# Mutating a nanobody against DNA polymerase subunit beta

The target is DNA polymerase subunit beta from Cyanophyceae, or possibly one domain of it: MAIALQLEPKLLSRLSTQTATERSSLEAALVNFCQRWQIEEFYLFGSVLRDDFRSDSDIDVMVKFLPHARWGFEIVDIQEELEQLFGRKVDLLTKASIEGSHNWIRRKEILGTARLLYVSG

The starting nanobody, numbered sequentially like the target, is: QVQLVESGGGLVQAGGTLKLSCAASGSIIGDSRLAWYRQAPGKQRELVASINYNGLPLYADSVKGRFTISKDNAENTLYLRMNSLKPEDTAVYYCKALHVSRGVATPYWGQGTQVTVSS

The two are predicted to dock like this:
Amino acid sequence: MAIALQLEPKLLSRLSTQTATERSSLEAALVNFCQRWQIEEFYLFGSVLRDDFRSDSDIDVMVKFLPHARWGFEIVDIQEELEQLFGRKVDLLTKASIEGSHNWIRRKEILGTARLLYVSG
Amino acid sequence: QVQLVESGGGLVQAGGTLKLSCAASGSIIGDSRLAWYRQAPGKQRELVASINYNGLPLYADSVKGRFTISKDNAENTLYLRMNSLKPEDTAVYYCKALHVSRGVATPYWGQGTQVTVSS
């Protein structure tokens, strides 16, 4: 069972492409995206969550894939699809890569401030 | 109205080298996620190599160590240098640019260039 968390209005406006597509449909598109790519957890972090977010800022995303997901080079397609979804450049990291990082300061900061947007059942 | 045009394909013997070019009609290479795809007869199109906004390349395992993706922002051109070519590299090669501009991400595709590697 997949559970998408409702986006607060401020965050939703930052993730919108300002297309004719309604902003509420972004949540549905994110759920569809996460299901197709076998994503267990989807997070935002970085400036998108802060007051210093600019109109030209990138979107920082962290994902945890389901245990059976076997994505290597496909990560390129995942990043491109997210960029089409958000209309912004996307930096995509895996939760595993952050948890395995020897940079404990960055690890603690990201894991301590990341905002969960989607979790599978 | 941006167009991507591939060139540099052709017939080459196994072990040979080719350099593909993808020229963009607009100044988009510097602000795009760029990639080369290929499609062999009877197969689905597959990603061969990509290069991110900072110039960091990523390669499919089947071409790693043999192919080099690069770009020249001033010439508005994406490249793929293919060394040690094998018959299984035979395919139509396509460039792709995902151009990201304030609120819009727009994909552009080239028409493709044929690469044929004889044994």

All structures and outcomes here are computed predictions, and none has been tested by experiment.

## Candidate 1: Leu98 to Arg

What happens when Leu98, in the binder's CDR3 loop, becomes arginine?

Result: Predicted binding is reduced, so the starting design remains the parent, the best design so far. Leu98 rests against Glu80 and Gln84 on a target helix, whereas the arginine candidate has no reliable placement on the target. A positive charge might seem to suit the glutamate, but leucine's nonpolar packing apparently matters more.

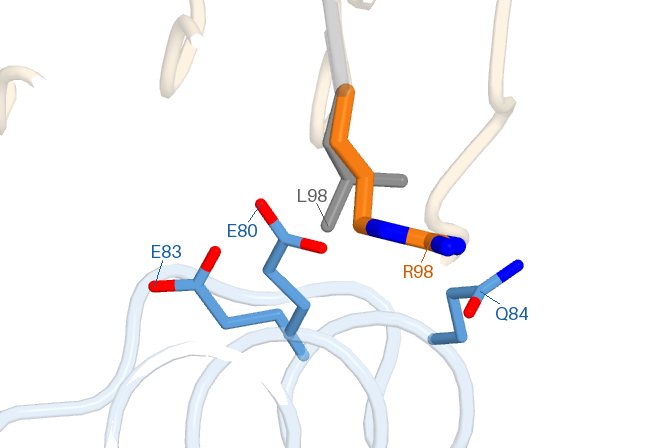
Binder Leu98 (gray) to Arg (orange), overlaid on the parent's pose, with target Glu80, Glu83 and Gln84 in blue. In every panel, a dashed line is a polar contact in that particular model; the discussion ignores those that don't recur across predictions.

## Candidate 2: Ser50 to Val

How does the binder fare with valine replacing Ser50 in CDR2?

Result: Predicted binding is improved, and this candidate becomes the parent. Serine touches the target's Val76, while valine also reaches Phe73, probably making a better match for this hydrophobic patch. Elsewhere, binder Leu98 gains contact with target Glu83, and binder Pro107 with target Gln84.

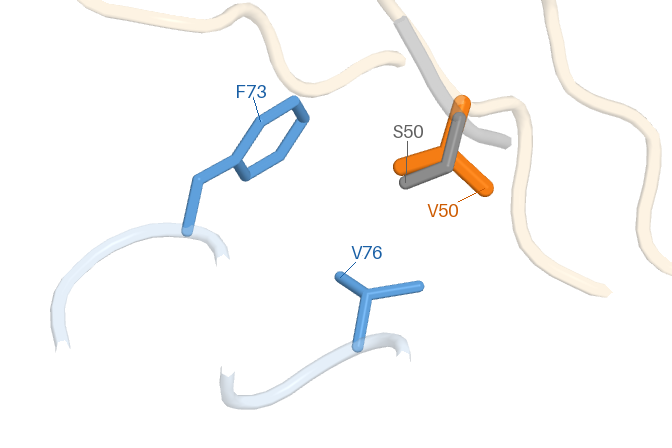
Binder Ser50 to Val, with target Phe73 and Val76.

## Candidate 3: Leu98 to Phe

What does phenylalanine do in place of the binder's Leu98?

Result: Computed binding goes up, and Phe98 is carried forward. Both side chains lie against target Glu80, Glu83 and Gln84, but the broad ring may cover their nonpolar carbon segments more fully. The gain comes even though binder Val50 loses contact with target Val76.

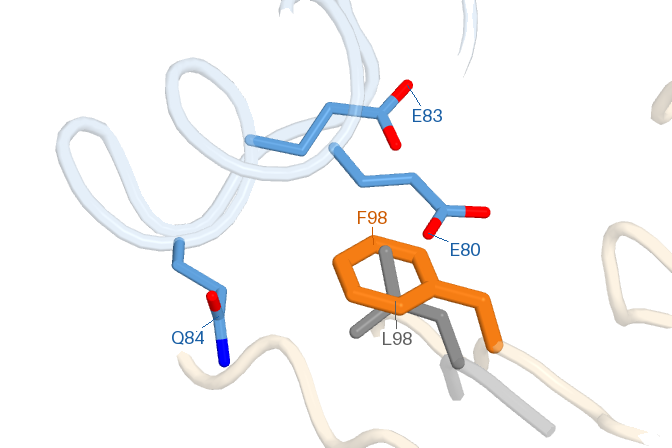
Binder Leu98 to Phe, with target Glu80, Glu83 and Gln84.

## Candidate 4: Tyr53 to Phe

What follows from removing the hydroxyl of the binder's Tyr53 in CDR2?

Result: Predicted binding is essentially unchanged, and the parent keeps tyrosine. Phenylalanine gives up the hydrogen bond and packing with target Glu83 but still leans on target Lys89. That hydrogen bond seems to add little, perhaps because water can satisfy the glutamate equally well.

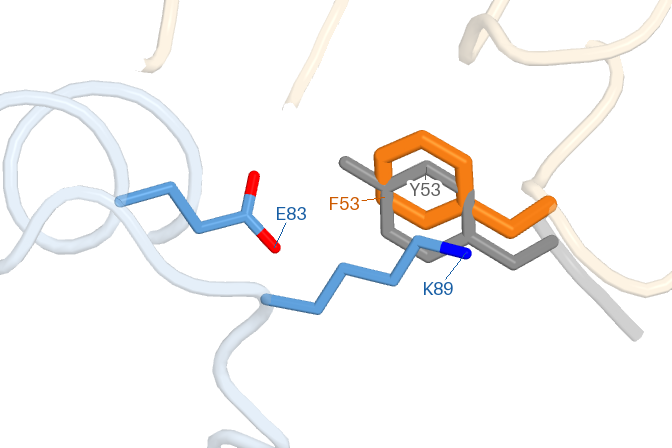
Binder Tyr53 to Phe, with target Glu83 and Lys89.

## Candidate 5: Val50 to Thr

How does threonine compare with the binder's Val50?

Result: The mutation is predicted to be harmful and is dropped. Valine sits against target Phe73, while threonine only grazes Phe73 and Val76. The shapes are similar, so the hydroxyl is the likely misfit. Binder Asp31 gains a salt bridge to target Lys89, but binder Arg33 loses its bridge to Glu80, Tyr37 its hydrogen bond to Asp77, and Val100 its contact with Lys89.

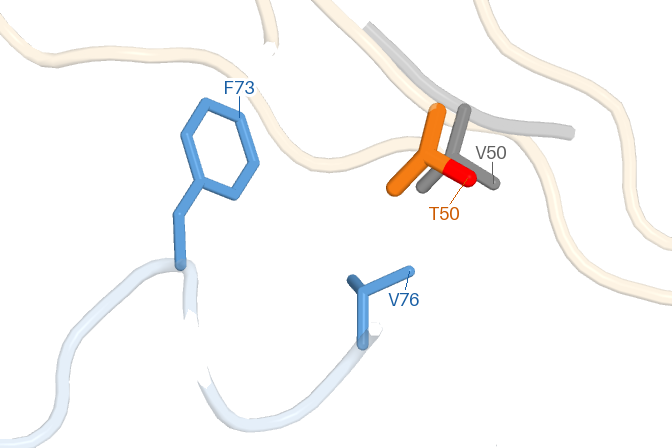
Binder Val50 to Thr, with target Phe73 and Val76.

## Candidate 6: Phe98 to Arg

What is the effect of exchanging the binder's Phe98 for arginine?

Result: Computed binding goes down sharply, and Phe98 stays. The ring's fit against target Glu80, Glu83 and Gln84 gives way to an uncertain binding position. As in candidate 1, opposite charge does not appear to substitute for nonpolar contact.

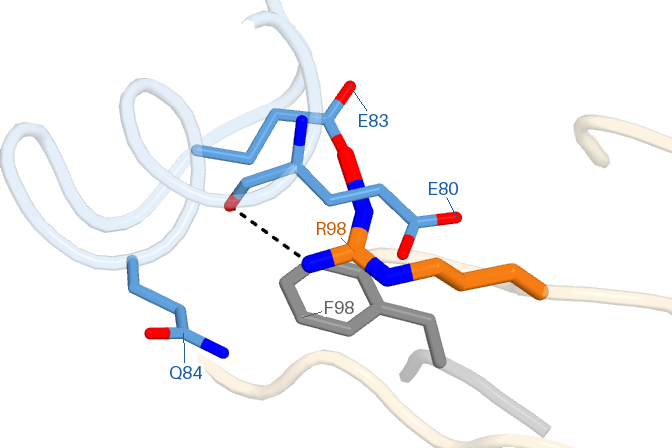
Binder Phe98 to Arg, with target Glu80, Glu83 and Gln84.

## Candidate 7: Tyr53 to Phe, Tyr59 to His, His99 to Arg

How do these binder mutations, two in CDR2 and one in CDR3, act together?

Result: The predicted effect is positive, and all three enter the new parent. Phe53 again keeps target Lys89 and releases Glu83. Position 59 only brushes target Phe73 before and after, and position 99 has no lasting contact either way. Binder Val50 regains target Val76, while binder Arg33 leaves target Gln79. These contacts do not clearly explain the gain. Phe53 alone was neutral, which points toward the other mutations without separating them.

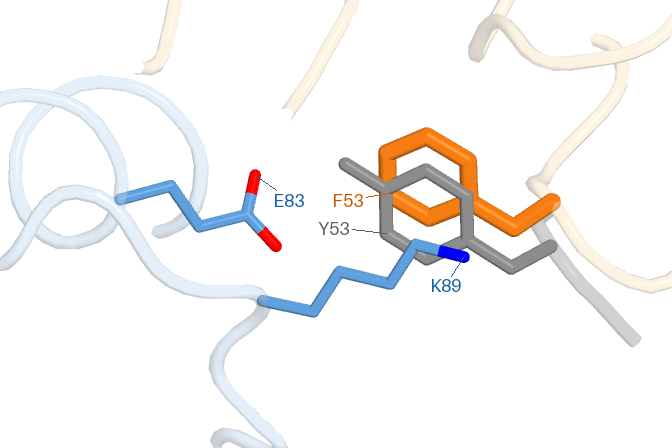
Binder Tyr53 to Phe, with target Glu83 and Lys89.

## Candidate 8: Phe53 to Tyr

What if the binder's Phe53 returns to tyrosine in this parent?

Result: The predicted effect is neutral, so Phe53 is retained. Tyrosine keeps target Lys89 and restores the hydrogen bond and packing with Glu83. Binder Arg33 also touches target Gln79, and binder Val100 touches Glu83. Additional contacts evidently need not make a better predicted binder.

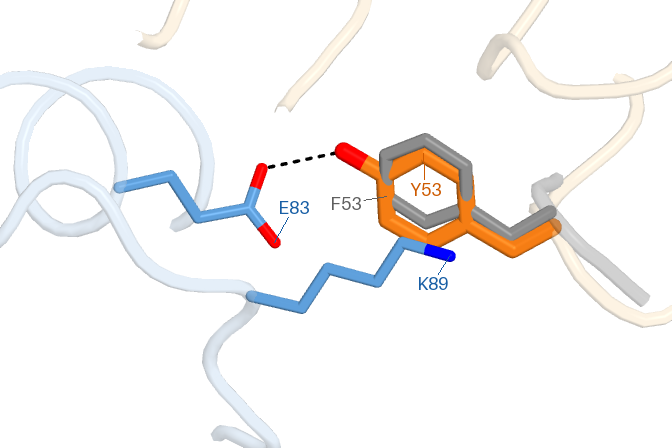
Binder Phe53 to Tyr, with target Glu83 and Lys89.

## Candidate 9: Phe98 to His, Val104 to Leu, Ala105 to His

How does the binder respond to these three CDR3 mutations?

Result: This is a much poorer predicted binder, with no dependable pose, and it is discarded. In the parent, Phe98 and Ala105 both meet target Glu83 and Gln84, while Val104 skims target Gly87. A more polar ring at 98 or crowding at 105 could be responsible, but the effects cannot be separated.

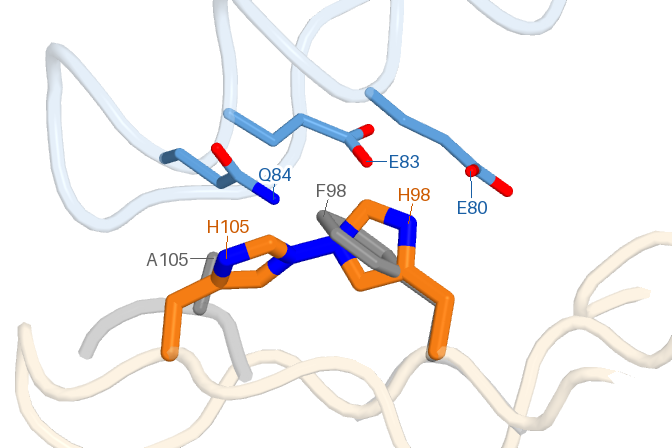
Binder Phe98 to His and Ala105 to His, with target Glu80, Glu83 and Gln84.

## Candidate 10: Arg33 to Leu, Val50 to Phe, Val104 to Tyr

What comes of making one such mutation in each of the binder's CDR loops?

Result: Predicted binding is greatly reduced, and the parent stands. The model cannot place this candidate with confidence. Leucine cannot form Arg33's salt bridges from CDR1 to target Glu80 and Glu83, and the new rings add bulk beside target Phe73, Val76 and Gly87. Any of these changes might contribute.

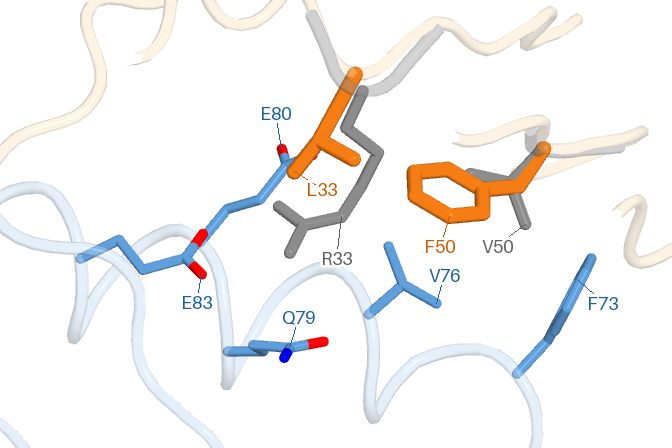
Binder Arg33 to Leu and Val50 to Phe, overlaid on the parent's pose, with target Phe73, Val76, Gln79, Glu80 and Glu83.

## Candidate 11: Gly103 to Ile

What does an isoleucine side chain do at the binder's Gly103 in CDR3?

Result: The predicted effect is strongly negative, so glycine stays. Both residues make only glancing contact with Thr17 and Gly87 in the target's loops, which leaves the loss unexplained. CDR3 may need a backbone shape that glycine adopts easily and branched isoleucine resists.

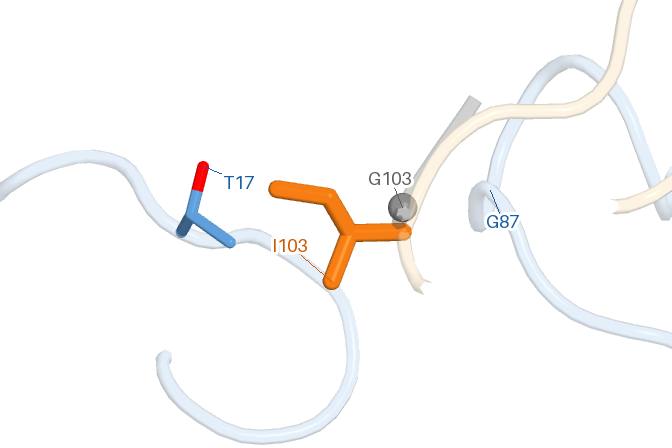
Binder Gly103 to Ile, with target Thr17 and Gly87.

## Candidate 12: Arg33 to His, Phe98 to Arg, Val100 to Tyr

How does the binder fare with this combination across CDR1 and CDR3?

Result: Computed binding falls steeply, and none of the mutations is kept. No convincing pose emerges to replace Arg33's salt bridges, Phe98's helix contacts or Val100's fit against target Arg88 and Lys89. Arg98 alone caused a large predicted loss, so little can be learned about the other two.

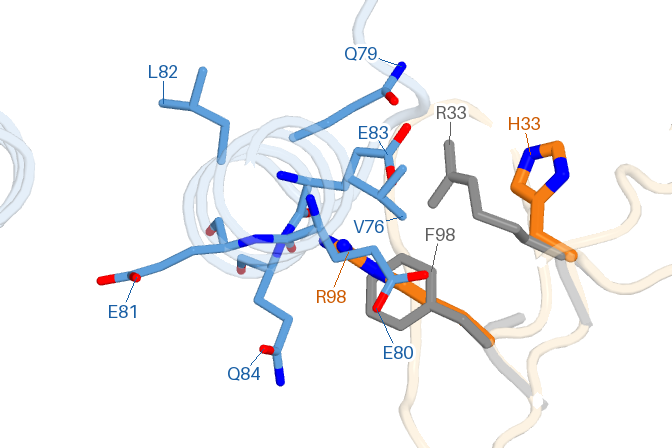
Binder Phe98 to Arg and Arg33 to His, overlaid on the parent's pose, with target Val76 and Gln79 through Gln84.

## Candidate 13: Leu58 to Ala, Phe98 to Val, Ala105 to Thr

What happens when the binder's Leu58 and Phe98 shrink while Ala105 grows?

Result: The set is predicted to be very harmful and is rejected. The pose becomes uncertain. Smaller side chains could uncover target Phe73, which Leu58 contacts from CDR2, and the helix beneath Phe98. Threonine might also crowd target Glu83 and Gln84, so no single cause can be assigned.

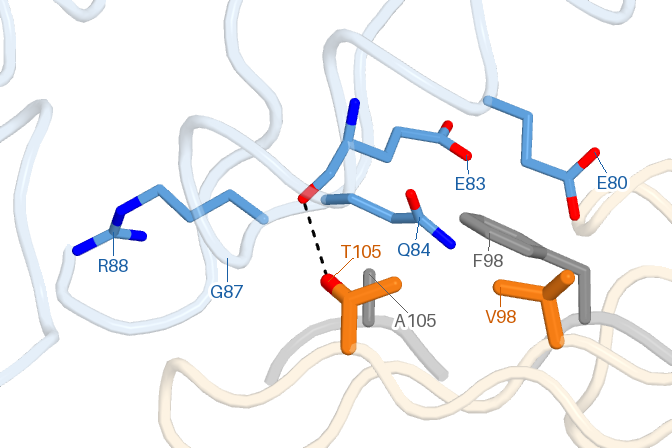
Binder Ala105 to Thr and Phe98 to Val, with target Glu80, Glu83, Gln84, Gly87 and Arg88.

## Candidate 14: Val100 to Thr

What is the effect of threonine at the binder's Val100 in CDR3?

Result: Predicted binding drops markedly, and valine remains. Both residues rest on Arg88 and Lys89 in a target loop, so the contacts do not explain the difference. Plausibly, the long carbon stems of these basic residues favor a methyl group over a hydroxyl.

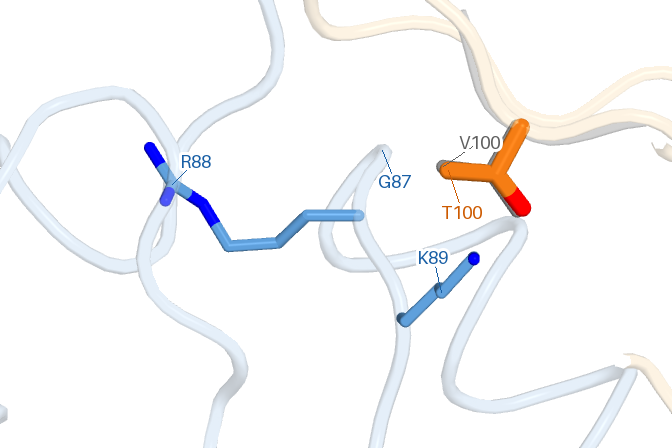
Binder Val100 to Thr, with target Gly87, Arg88 and Lys89.

## Candidate 15: Phe98 to Glu

How does a negative charge behave at the binder's position 98?

Result: The glutamate candidate is a far poorer predicted binder and is set aside. It has no settled pose. Besides removing the ring, the mutation would put a carboxylate near target Glu80 and Glu83, where repulsion is likely. Neither charge has suited this position.

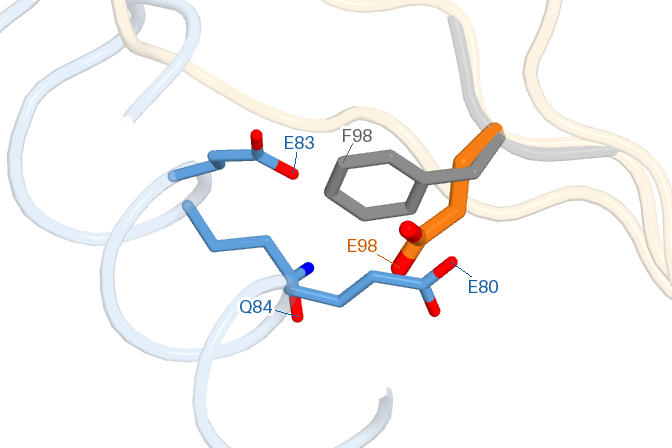
Binder Phe98 to Glu, overlaid on the parent's pose, with target Glu80, Glu83 and Gln84.

## Candidate 16: Phe53 to Tyr, His59 to Tyr, Phe98 to Leu

What if these three binder positions revert to their starting residues?

Result: Computed binding goes down substantially, and the parent is retained. Tyr53 recovers its hydrogen bond to target Glu83, Tyr59 still just brushes Phe73, and Leu98 meets the same target residues as phenylalanine. Binder Arg33 regains target Gln79. These contacts do not account for the loss. Candidates 3 and 8 suggest that Leu98 contributes and Tyr53 matters little, while the share of Tyr59 is unknown.

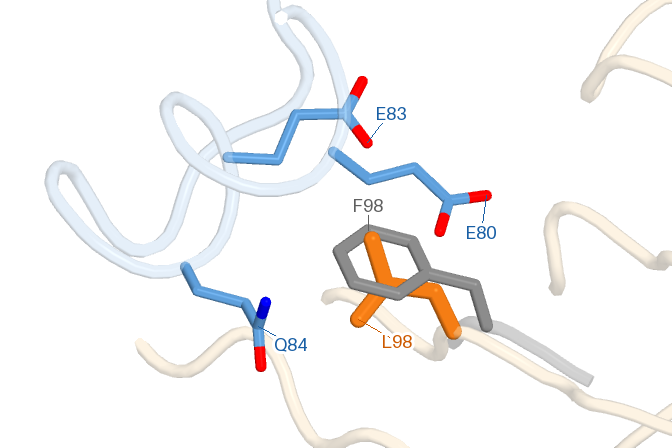
Binder Phe98 to Leu, with target Glu80, Glu83 and Gln84.

## Candidate 17: Ala105 to Tyr

What does tyrosine do in place of the binder's Ala105?

Result: Predicted binding is severely reduced, so alanine stays. Its methyl group sits against target Glu83 and Gln84, whereas the tyrosine candidate cannot be positioned reliably. Space here is probably tight, consistent with the losses in the combinations containing His105 or Thr105.

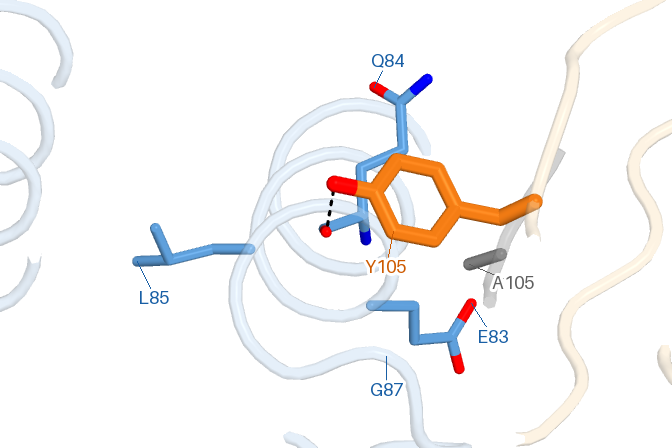
Binder Ala105 to Tyr, with target Glu83, Gln84, Leu85 and Gly87.

## Candidate 18: Phe53 to Ile

How does isoleucine compare with the ring of the binder's Phe53?

Result: The predicted effect is negative, and Phe53 is kept. Isoleucine hardly reaches target Lys89, although binder Val100 gains contact with target Glu83. Since tyrosine and phenylalanine perform alike, a flat ring against the lysine seems to be the useful feature.

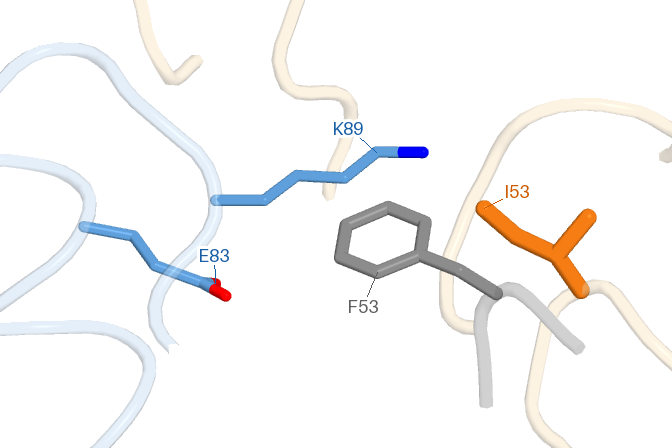
Binder Phe53 to Ile, with target Glu83 and Lys89.

## Candidate 19: Val50 to Gln

What follows when the binder's Val50 becomes glutamine?

Result: This mutation is predicted to be highly harmful and is not adopted. Glutamine keeps contact with target Val76 but loses Phe73. Like serine and threonine, it brings a polar group to a patch that appears to prefer hydrocarbon.

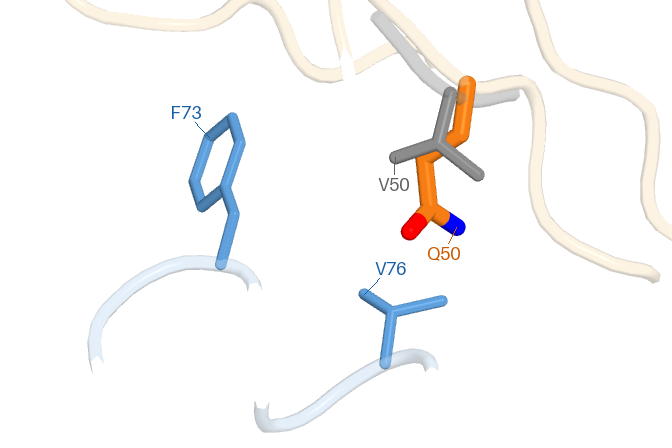
Binder Val50 to Gln, with target Phe73 and Val76.

## The final design

Candidate 7 is the best overall, differing from the start by Val50, Phe53, His59, Phe98 and Arg99. It is a far better predicted binder than the starting nanobody, and its modelled interface is moderately confident.

Its sequence is: QVQLVESGGGLVQAGGTLKLSCAASGSIIGDSRLAWYRQAPGKQRELVAVINFNGLPLHADSVKGRFTISKDNAENTLYLRMNSLKPEDTAVYYCKAFRVSRGVATPYWGQGTQVTVSS

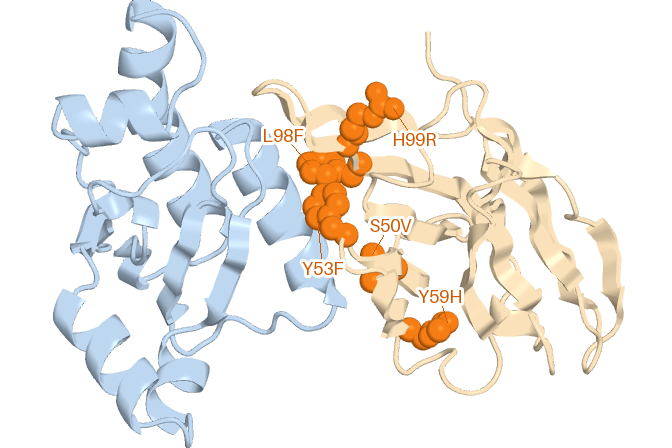
The final complex, with the target pale blue, the binder pale orange and the side chains that differ from the start as orange spheres.

## What this target wants from a binder

At the target's Phe73 and Val76, the predictions favor nonpolar cover. Valine is the best residue tried at binder position 50, flanked by Leu58 and the framework residues Leu47 and Ala60.

Over the target's Glu80, Glu83 and Gln84, they favor phenylalanine at binder position 98 and a small alanine at 105, with Pro107 also touching Gln84. Binder Arg33 forms salt bridges to Glu80 and Glu83, Lys96 forms one to Glu80, and Tyr37 hydrogen bonds to target Asp77, although none of these residues was mutated alone.

At the target's loops, the predictions favor binder Val100 against Arg88 and Lys89, either aromatic ring tried at 53 against Lys89, and glycine at 103. Binder His59 and Arg99 accompany a predicted gain, but their separate roles are unresolved.

The predictions argue against polar side chains at binder positions 50 and 100, either charge at 98, isoleucine at 53, and bulk at 103 or 105. Even where this target is charged, they often favor well-fitted nonpolar packing.